The target is a B12-binding domain-containing protein from Bacillota, possibly one domain of it: METKEILMKKMSDCVFEMEDEEVVDVVKEYIACGYDPQEGMLGGLVDGMKRASELYEEGEYFVPELIVCSDAMYAGIEEFQKYLPEAANTSIGKIAIGVVEGDTHDIGKNLVKIMMETGGFEVHDLGRDVPLDAFVDYVRDNEVDILCMSSLMTTTMPGMGIVIDKLKEFGLRDKVKIMVGGAPVSPAFAKKIGADGYTSSAIEAVEFAKNLVEA

The starting design is a 64-residue minibinder: MTEDQKVIRRLRIARAIFRVGAESGDEELVRDALELIIIARDNPDSFEDRLKEVLEDHGDRLRW

Folding the sequences together gives this model.
């Protein structure tokens, strides 16, 4: 049986050396020994990322190496999550999010996704350039509390209204709350198409979404 | 939330921001995300304030 310090060093080494499969086995052994999860995550996994970050600043590691290091850290974190006493987390709501058909801009959508997940939502990412009928089909076929649509182009914005109109046509509009966003989207446009909300920032989007599921 | 769940939350956020920066080629965002990962260990009480700054500094690039 290895000491806590030895296993934490192994976790750090796995992250630093980009061993994203081996790190999972080290975490399993750490937990089986009954050691504190917080110390393992911070003193092991994060320590490895700190070591990688230092090599990045020195010009010895580059972004491709950091990606694999971060994947190893993430794999370790997700393994710890499986063993937490309250691991049966219940989300505060289910969100579907996507970028409307014809639009491939997804950086802002990805940020909203991150913020919603950290806010406690279960998020299903439909992707970008999402066929308008796919939004409707998802709402029809799945449990979803909020549908989020993004558009960064005035030429693709009307697709948001088409989705809402189709949801009404199929008797699905009351099944789901609808949030819209994107640089060309305005409060006036959101109101015109019958969306339930509009926000300009990812922080505001999370707070607005929380209010929608509580109402 | 337990203290362990708070640690996982911070690291999930910081790693997700790192992936956005790395995939978009935004080196400033990459550095800020790496700092957030380290802050989660070294100065966890400062994490939320630094996160807010990172999101504001990169807001134009990160608006939805």
């Amino acid at each position: 049986m290895e000491t806590k310090e030895i296993l934490m060093k192994k976790m750090s080494d796995c992250v630093f050396e980009m061993e994203d499969e081996e790190v999972v086995d080290v975490v399993k052994e750490y937990i089986a020994c009954g050691y504190d999860p917080q110390e393992g995550m911070l003193g092991g996994l994060v320590d490895g990322m700190k070591r990688a970050s230092e090599l990045y600043e020195e010009g010895e590691y580059f972004v491709p190496e950091l990606i694999v290091c971060s994947d190893a850290m993430y794999a370790g974190i997700e393994e710890f999550q499986k063993y937490l006493p309250e691991a049966a987390n219940t989300s505060i709501g289910k969100i579907a999010i996507g970028v409307v058909e014809g639009d491939t801009h997804d950086i802002g959508k990805n940020l909203v996704k991150i913020m919603m997940e950290t806010g406690g939502f279960e998020v299903h990412d439909l992707g970008r350039d999402v066929p308008l009928d796919a939004f409707v089909d998802y709402v029809r076929d799945n449990e979803v509390d909020i549908l989020c649509m993004s558009s960064l182009m005035t030429t693709t914005m009307p697709g948001m209204g088409i989705v809402i109109d189709k949801l009404k046509e199929f008797g699905l509009r009351d099944k789901v709350k609808i949030m819209v966003g994107g640089a060309p989207v305005s409060p006036a446009f959101a109101k015109k198409i019958g969306a339930d909300g509009y926000t300009s920032s990812a922080i505001e989007a999370v707070e607005f979404a929380k209010n929608l599921v509580e109402a | 939330m337990t203290e362990d769940q708070k640690v996982i939350r911070r690291l999930r956020i910081a790693r997700a921001i790192f992936r956005v920066g790395a995939e978009s080629g935004d080196e400033e965002l990459v550095r800020d995300a790496l700092e957030l990962i380290i802050i989660a260990r070294d100065n966890p009480d400062s994490f939320e304030d630094r996160l807010k700054e990172v999101l504001e500094d990169h807001g134009d690039r990160l608006r939805w």

The site is largely helical. The binder's first two helices lie against a target surface that includes Met41, Val46, Met49, Tyr56, Ile67, Met73 and Ile77. Its third helix meets target Leu111 and Ile203, and its tail reaches the strands bearing target Cys148 and Val180.

Every structure and outcome here is computed, and none is measured. Each step makes one replacement in the incumbent, the best design so far.

The first step is L11V, and all told, the variant is predicted to bind no differently. Leu11, in the binder's first helix, rests on target Val46 and Ile77. The shorter valine keeps Ile77 and trades Val46 for Met73, so this hydrophobic patch appears to accept either shape. Leucine stays.

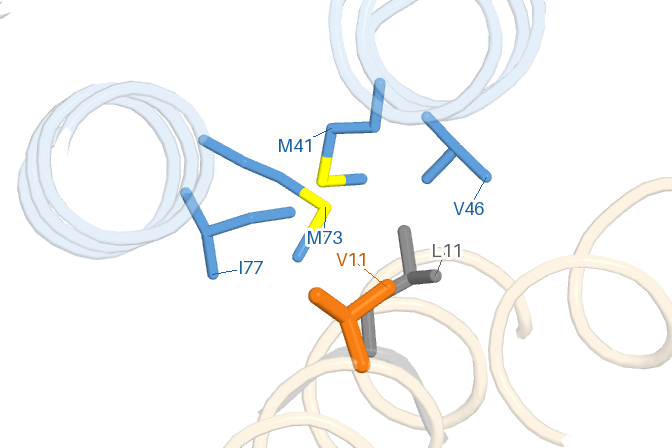
L11V near target Met41, Val46, Met73 and Ile77, with the old side chain gray, the new one orange and target residues blue. The close-ups each come from a single predicted structure, whose polar contacts are dashed; a bond that most other predictions lack is treated as absent in the text.

Set against the incumbent, L34M comes out far worse in predicted binding. Leu34, in the binder's second helix, lies against target Tyr56, whereas methionine meets Met49, Ser53 and Leu66. Binder residues 8, 15 and 37 also lose some packing. A flexible, unbranched chain may seat the helices less well, though the contacts do not account for so large a drop. Leucine is retained.

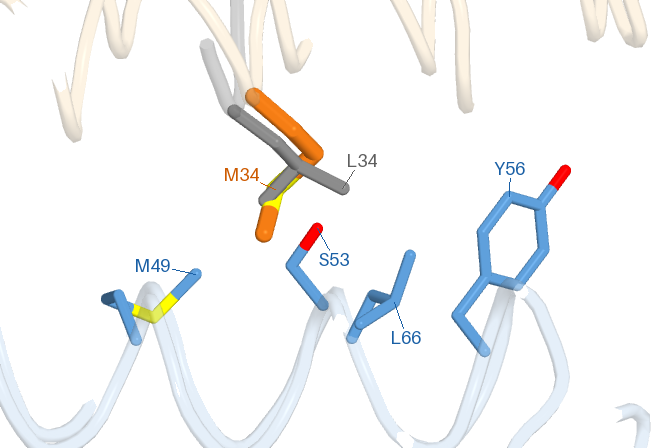
L34M with target Met49, Ser53, Tyr56 and Leu66.

The effect of I38Y on computed binding is a large reduction. Binder Ile38, a turn further along, leans on target Lys50, and so does tyrosine. The only other difference is that binder Ile8 leaves target Leu84, so the contacts leave this result unexplained. The replacement is discarded.

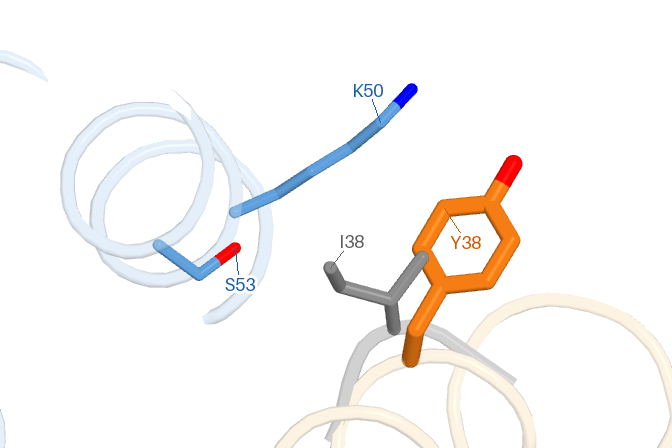
I38Y beside target Lys50 and Ser53.

By the model's reckoning, the I8W variant is a weaker binder than the incumbent. Ile8, in the binder's first helix, sits among target Met41, Ile77, Gln81 and Leu84. Tryptophan hydrogen-bonds to target Glu78 but loses Met41. The broad ring probably fits less snugly than isoleucine, and an exposed hydrogen bond may be poor compensation. Isoleucine remains.

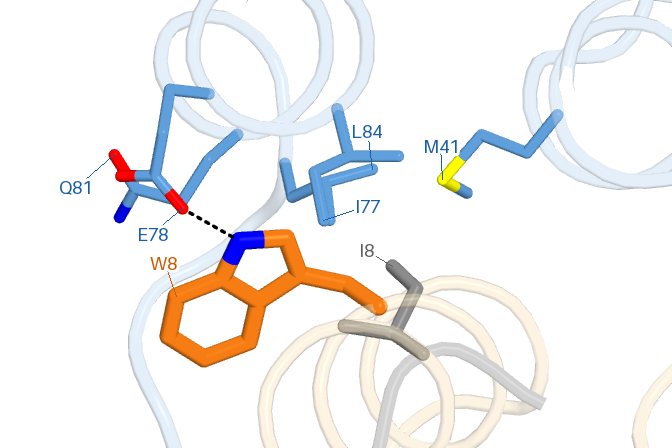
I8W among target Met41, Ile77, Glu78, Gln81 and Leu84.

When R15L is assessed, the variant is predicted to bind more strongly. Arg15, in the binder's first helix, forms a salt bridge with target Asp71 while lying across Met73 and Tyr74. Leucine gives up the bridge, keeps that packing and adds Ser70. It likely covers this mostly nonpolar surface without the cost of stripping water from a charge, and binder Arg19 still pairs with Asp71. The R15L design becomes the incumbent.

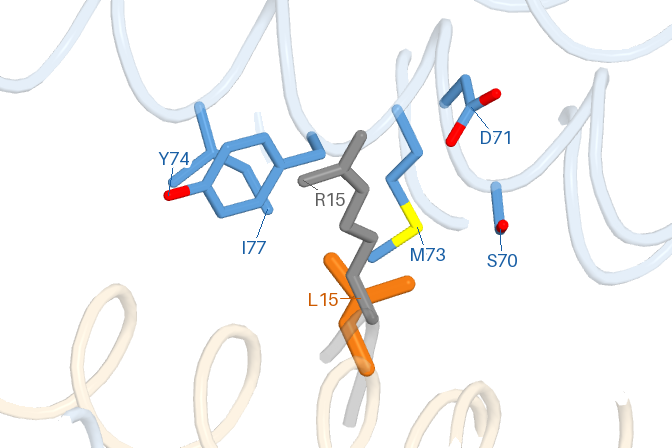
R15L with target Ser70, Asp71, Met73, Tyr74 and Ile77.

All told, the A22L variant is expected to bind about as well as this new incumbent. Ala22, late in the binder's first helix, touches target Ile67, and leucine extends to Val63 and Leu66. However, binder Phe18 shifts from Ile67 toward target Met49, so the larger side chain may simply redistribute the packing. Alanine stays.

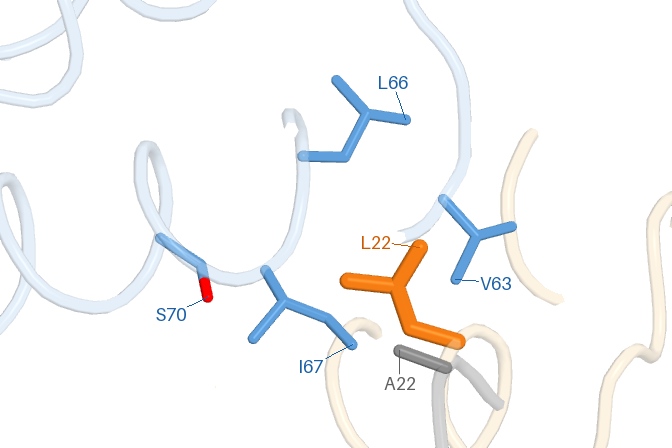
A22L near target Val63, Leu66, Ile67 and Ser70.

For W64M, the computed comparison shows roughly equivalent binding. Trp64, at the tip of the binder's tail, nestles against target Val112 and the segments Cys148 to Ser150 and Met179 to Gly181, and hydrogen-bonds to Thr199. Methionine loses the Thr199 bonds and some packing, but keeps Val112, Cys148, Val180, Gly181 and a backbone hydrogen bond to Ser150. Partial hydrophobic filling apparently suffices. Tryptophan is kept.

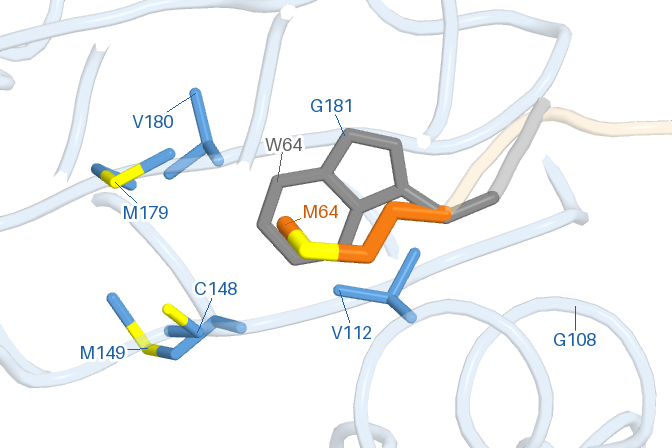
W64M among target Val112, Cys148, Met149, Met179, Val180 and Gly181.

The predicted effect of E3K on binding is neutral. Glu3, near the binder's amino terminus, only grazes target Gln38. Lysine rests against it and forms a salt bridge with target Asp36. The charges are complementary, but such a pair at the rim probably competes with water and adds little. The incumbent stands.

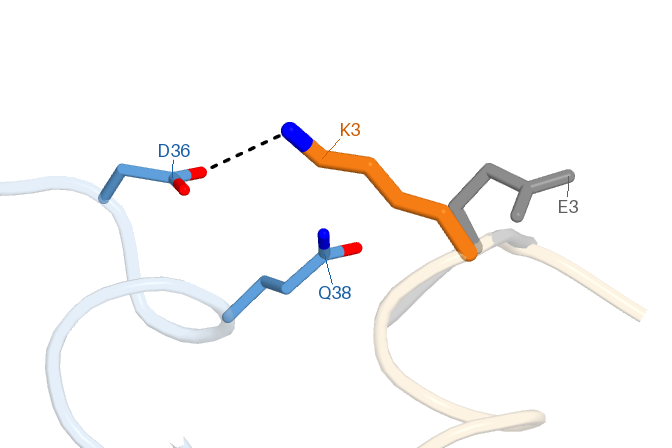
E3K beside target Asp36 and Gln38.

By the model's reckoning, L11M gives about as good a binder as the incumbent. Binder Leu11 now touches target Val46, Met73 and Ile77, and methionine reaches the same residues. Together with the valine result, this suggests a position tolerant of different aliphatic shapes. Leucine again stays.

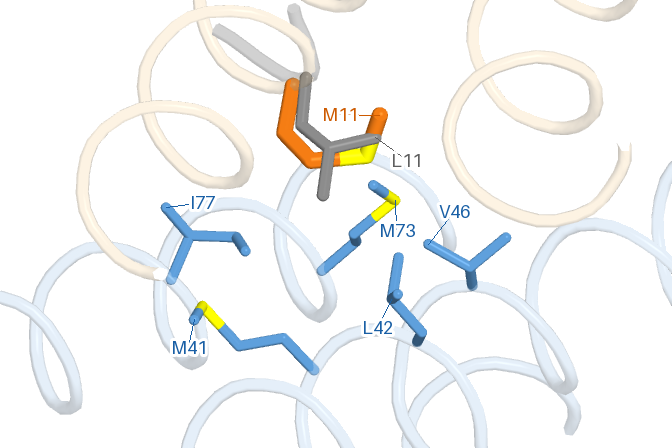
L11M with target Met41, Leu42, Val46, Met73 and Ile77.

With A22V, predicted binding is about as strong as before. Valine at binder position 22 keeps alanine's contact with target Ile67 and adds Val63. As with leucine, extra nonpolar surface here seems to bring no net benefit, and it is not adopted.

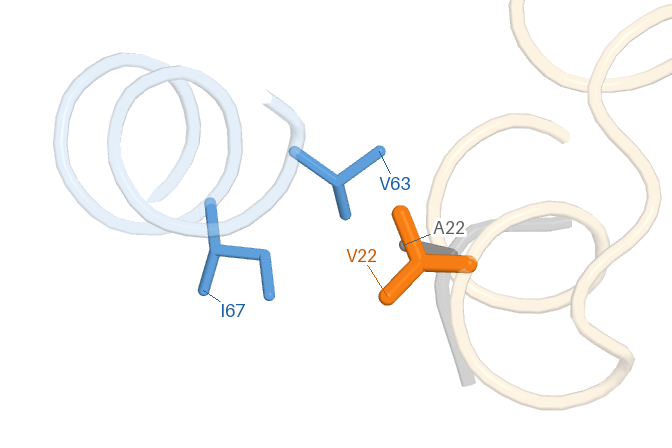
A22V near target Val63 and Ile67.

All told, the E27Q variant is modelled to bind no differently. Glu27, early in the binder's second helix, hydrogen-bonds to target Tyr56, while the uncharged glutamine only brushes it. The same bond disappears in several other neutral steps, which suggests that it contributes little. Glutamate remains.

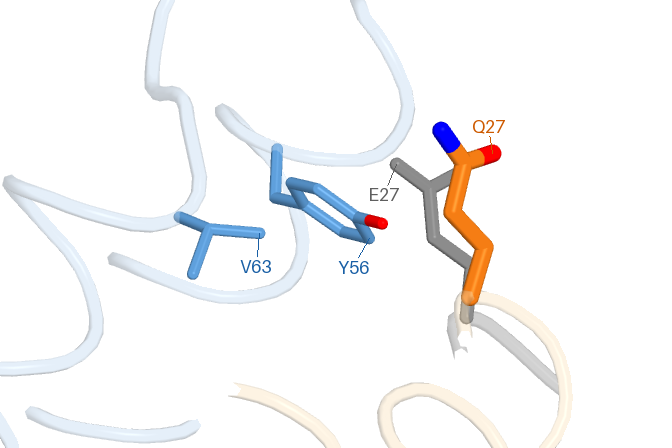
E27Q with target Tyr56 and Val63.

Compared with the incumbent, D4T is about even in predicted binding. Asp4, in the binder's first helix, hydrogen-bonds to target Gln38 and touches Leu84, but lies near the like charge of Asp36. Threonine keeps only the Leu84 contact. Relief of repulsion and loss of the bond may cancel, or both may be minor. Aspartate stays.

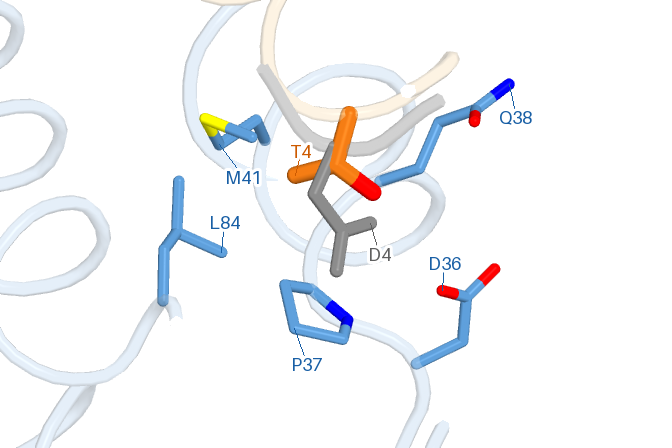
D4T near target Asp36, Pro37, Gln38, Met41 and Leu84.

The computed effect of I38S on binding is neutral. Like isoleucine, serine at binder position 38 touches target Lys50, and it adds a hydrogen bond to it. Binder Asp42 also gains a salt bridge with that lysine. Polar contacts can apparently substitute for hydrophobic bulk here, but the incumbent is unchanged.

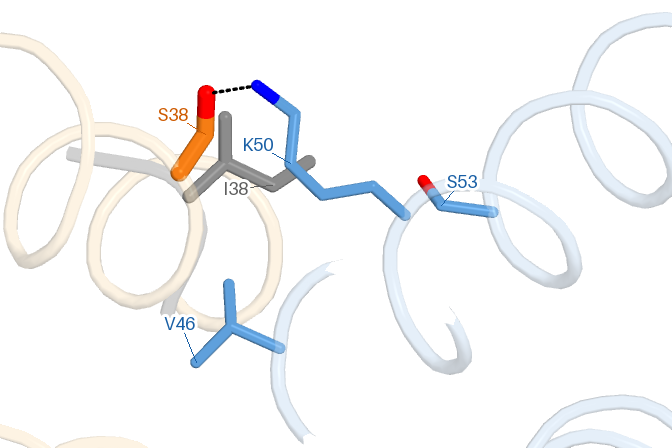
I38S with target Val46, Lys50 and Ser53.

By the model's reckoning, the L55F variant is a stronger binder than the incumbent. Leu55, in the binder's third helix, reaches only target Ile203, while phenylalanine also meets Met115 and Ala202. The ring plausibly fills nonpolar space that leucine leaves open. The tail adjusts too, with binder Trp64 exchanging its backbone hydrogen bond to target Ser150 for one to Ser200. The replacement is carried forward alongside R15L.

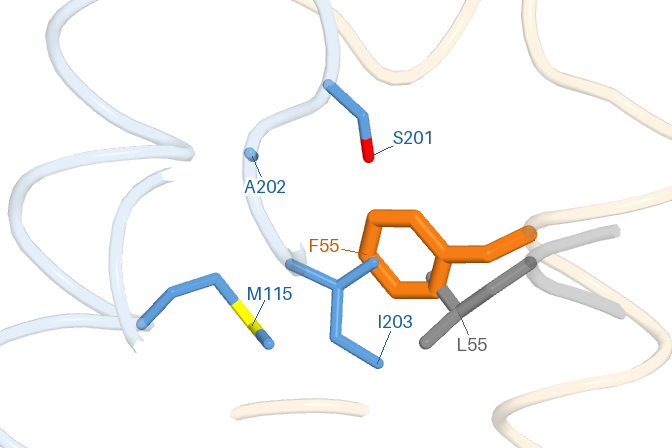
L55F among target Met115, Ser201, Ala202 and Ile203.

When I38F is assessed against this incumbent, predicted binding is about the same. Phenylalanine spreads from target Lys50 to Val46, Met49 and Ser53, but binder Leu34 loses Ser53 and binder Ile37 loses Met49. The ring may largely take over its neighbors' contacts. Its acceptance suggests that size alone does not explain the tyrosine result, although that step preceded R15L and L55F. Isoleucine is retained.

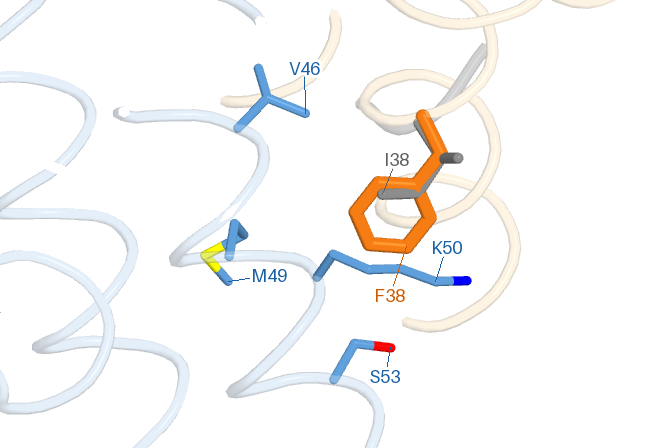
I38F with target Val46, Met49, Lys50 and Ser53.

The best design overall is R15L/L55F, predicted to bind far better than the starting design, with a confidently modelled interface: MTEDQKVIRRLRIALAIFRVGAESGDEELVRDALELIIIARDNPDSFEDRLKEVFEDHGDRLRW

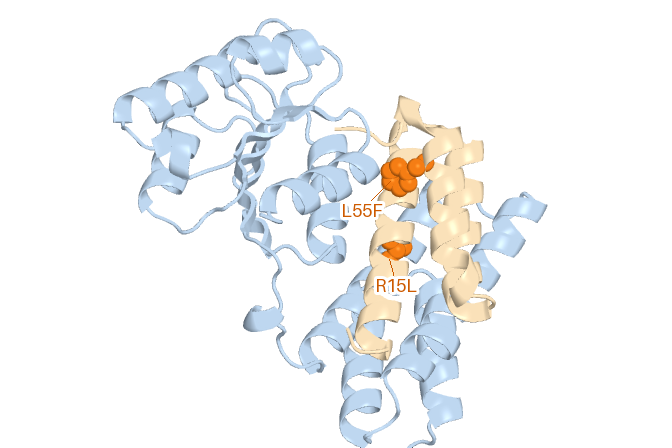
The final complex, with the target pale blue, the binder pale orange and the side chains changed by R15L/L55F as orange spheres.

Against this target, the predictions favor well-fitted hydrophobic side chains over added polar contacts. They favor leucine at binder position 15, over target Met73 and Tyr74, and phenylalanine at 55, against Met115, Ala202 and Ile203. Branched aliphatic residues are preferred at binder positions 8 and 34, with isoleucine facing target Met41 and Ile77 and leucine near Met49 and Ser53. Binder positions 11 and 64 also sit in nonpolar surroundings, but accept more than one hydrophobic shape.

Enlarging binder position 22 or altering the charges at 3, 4 and 27 brings no predicted gain, and position 38 tolerates isoleucine, serine or phenylalanine. The computed outcomes argue against tryptophan at 8, methionine at 34, tyrosine at 38, and keeping arginine at 15 for the sake of its salt bridge.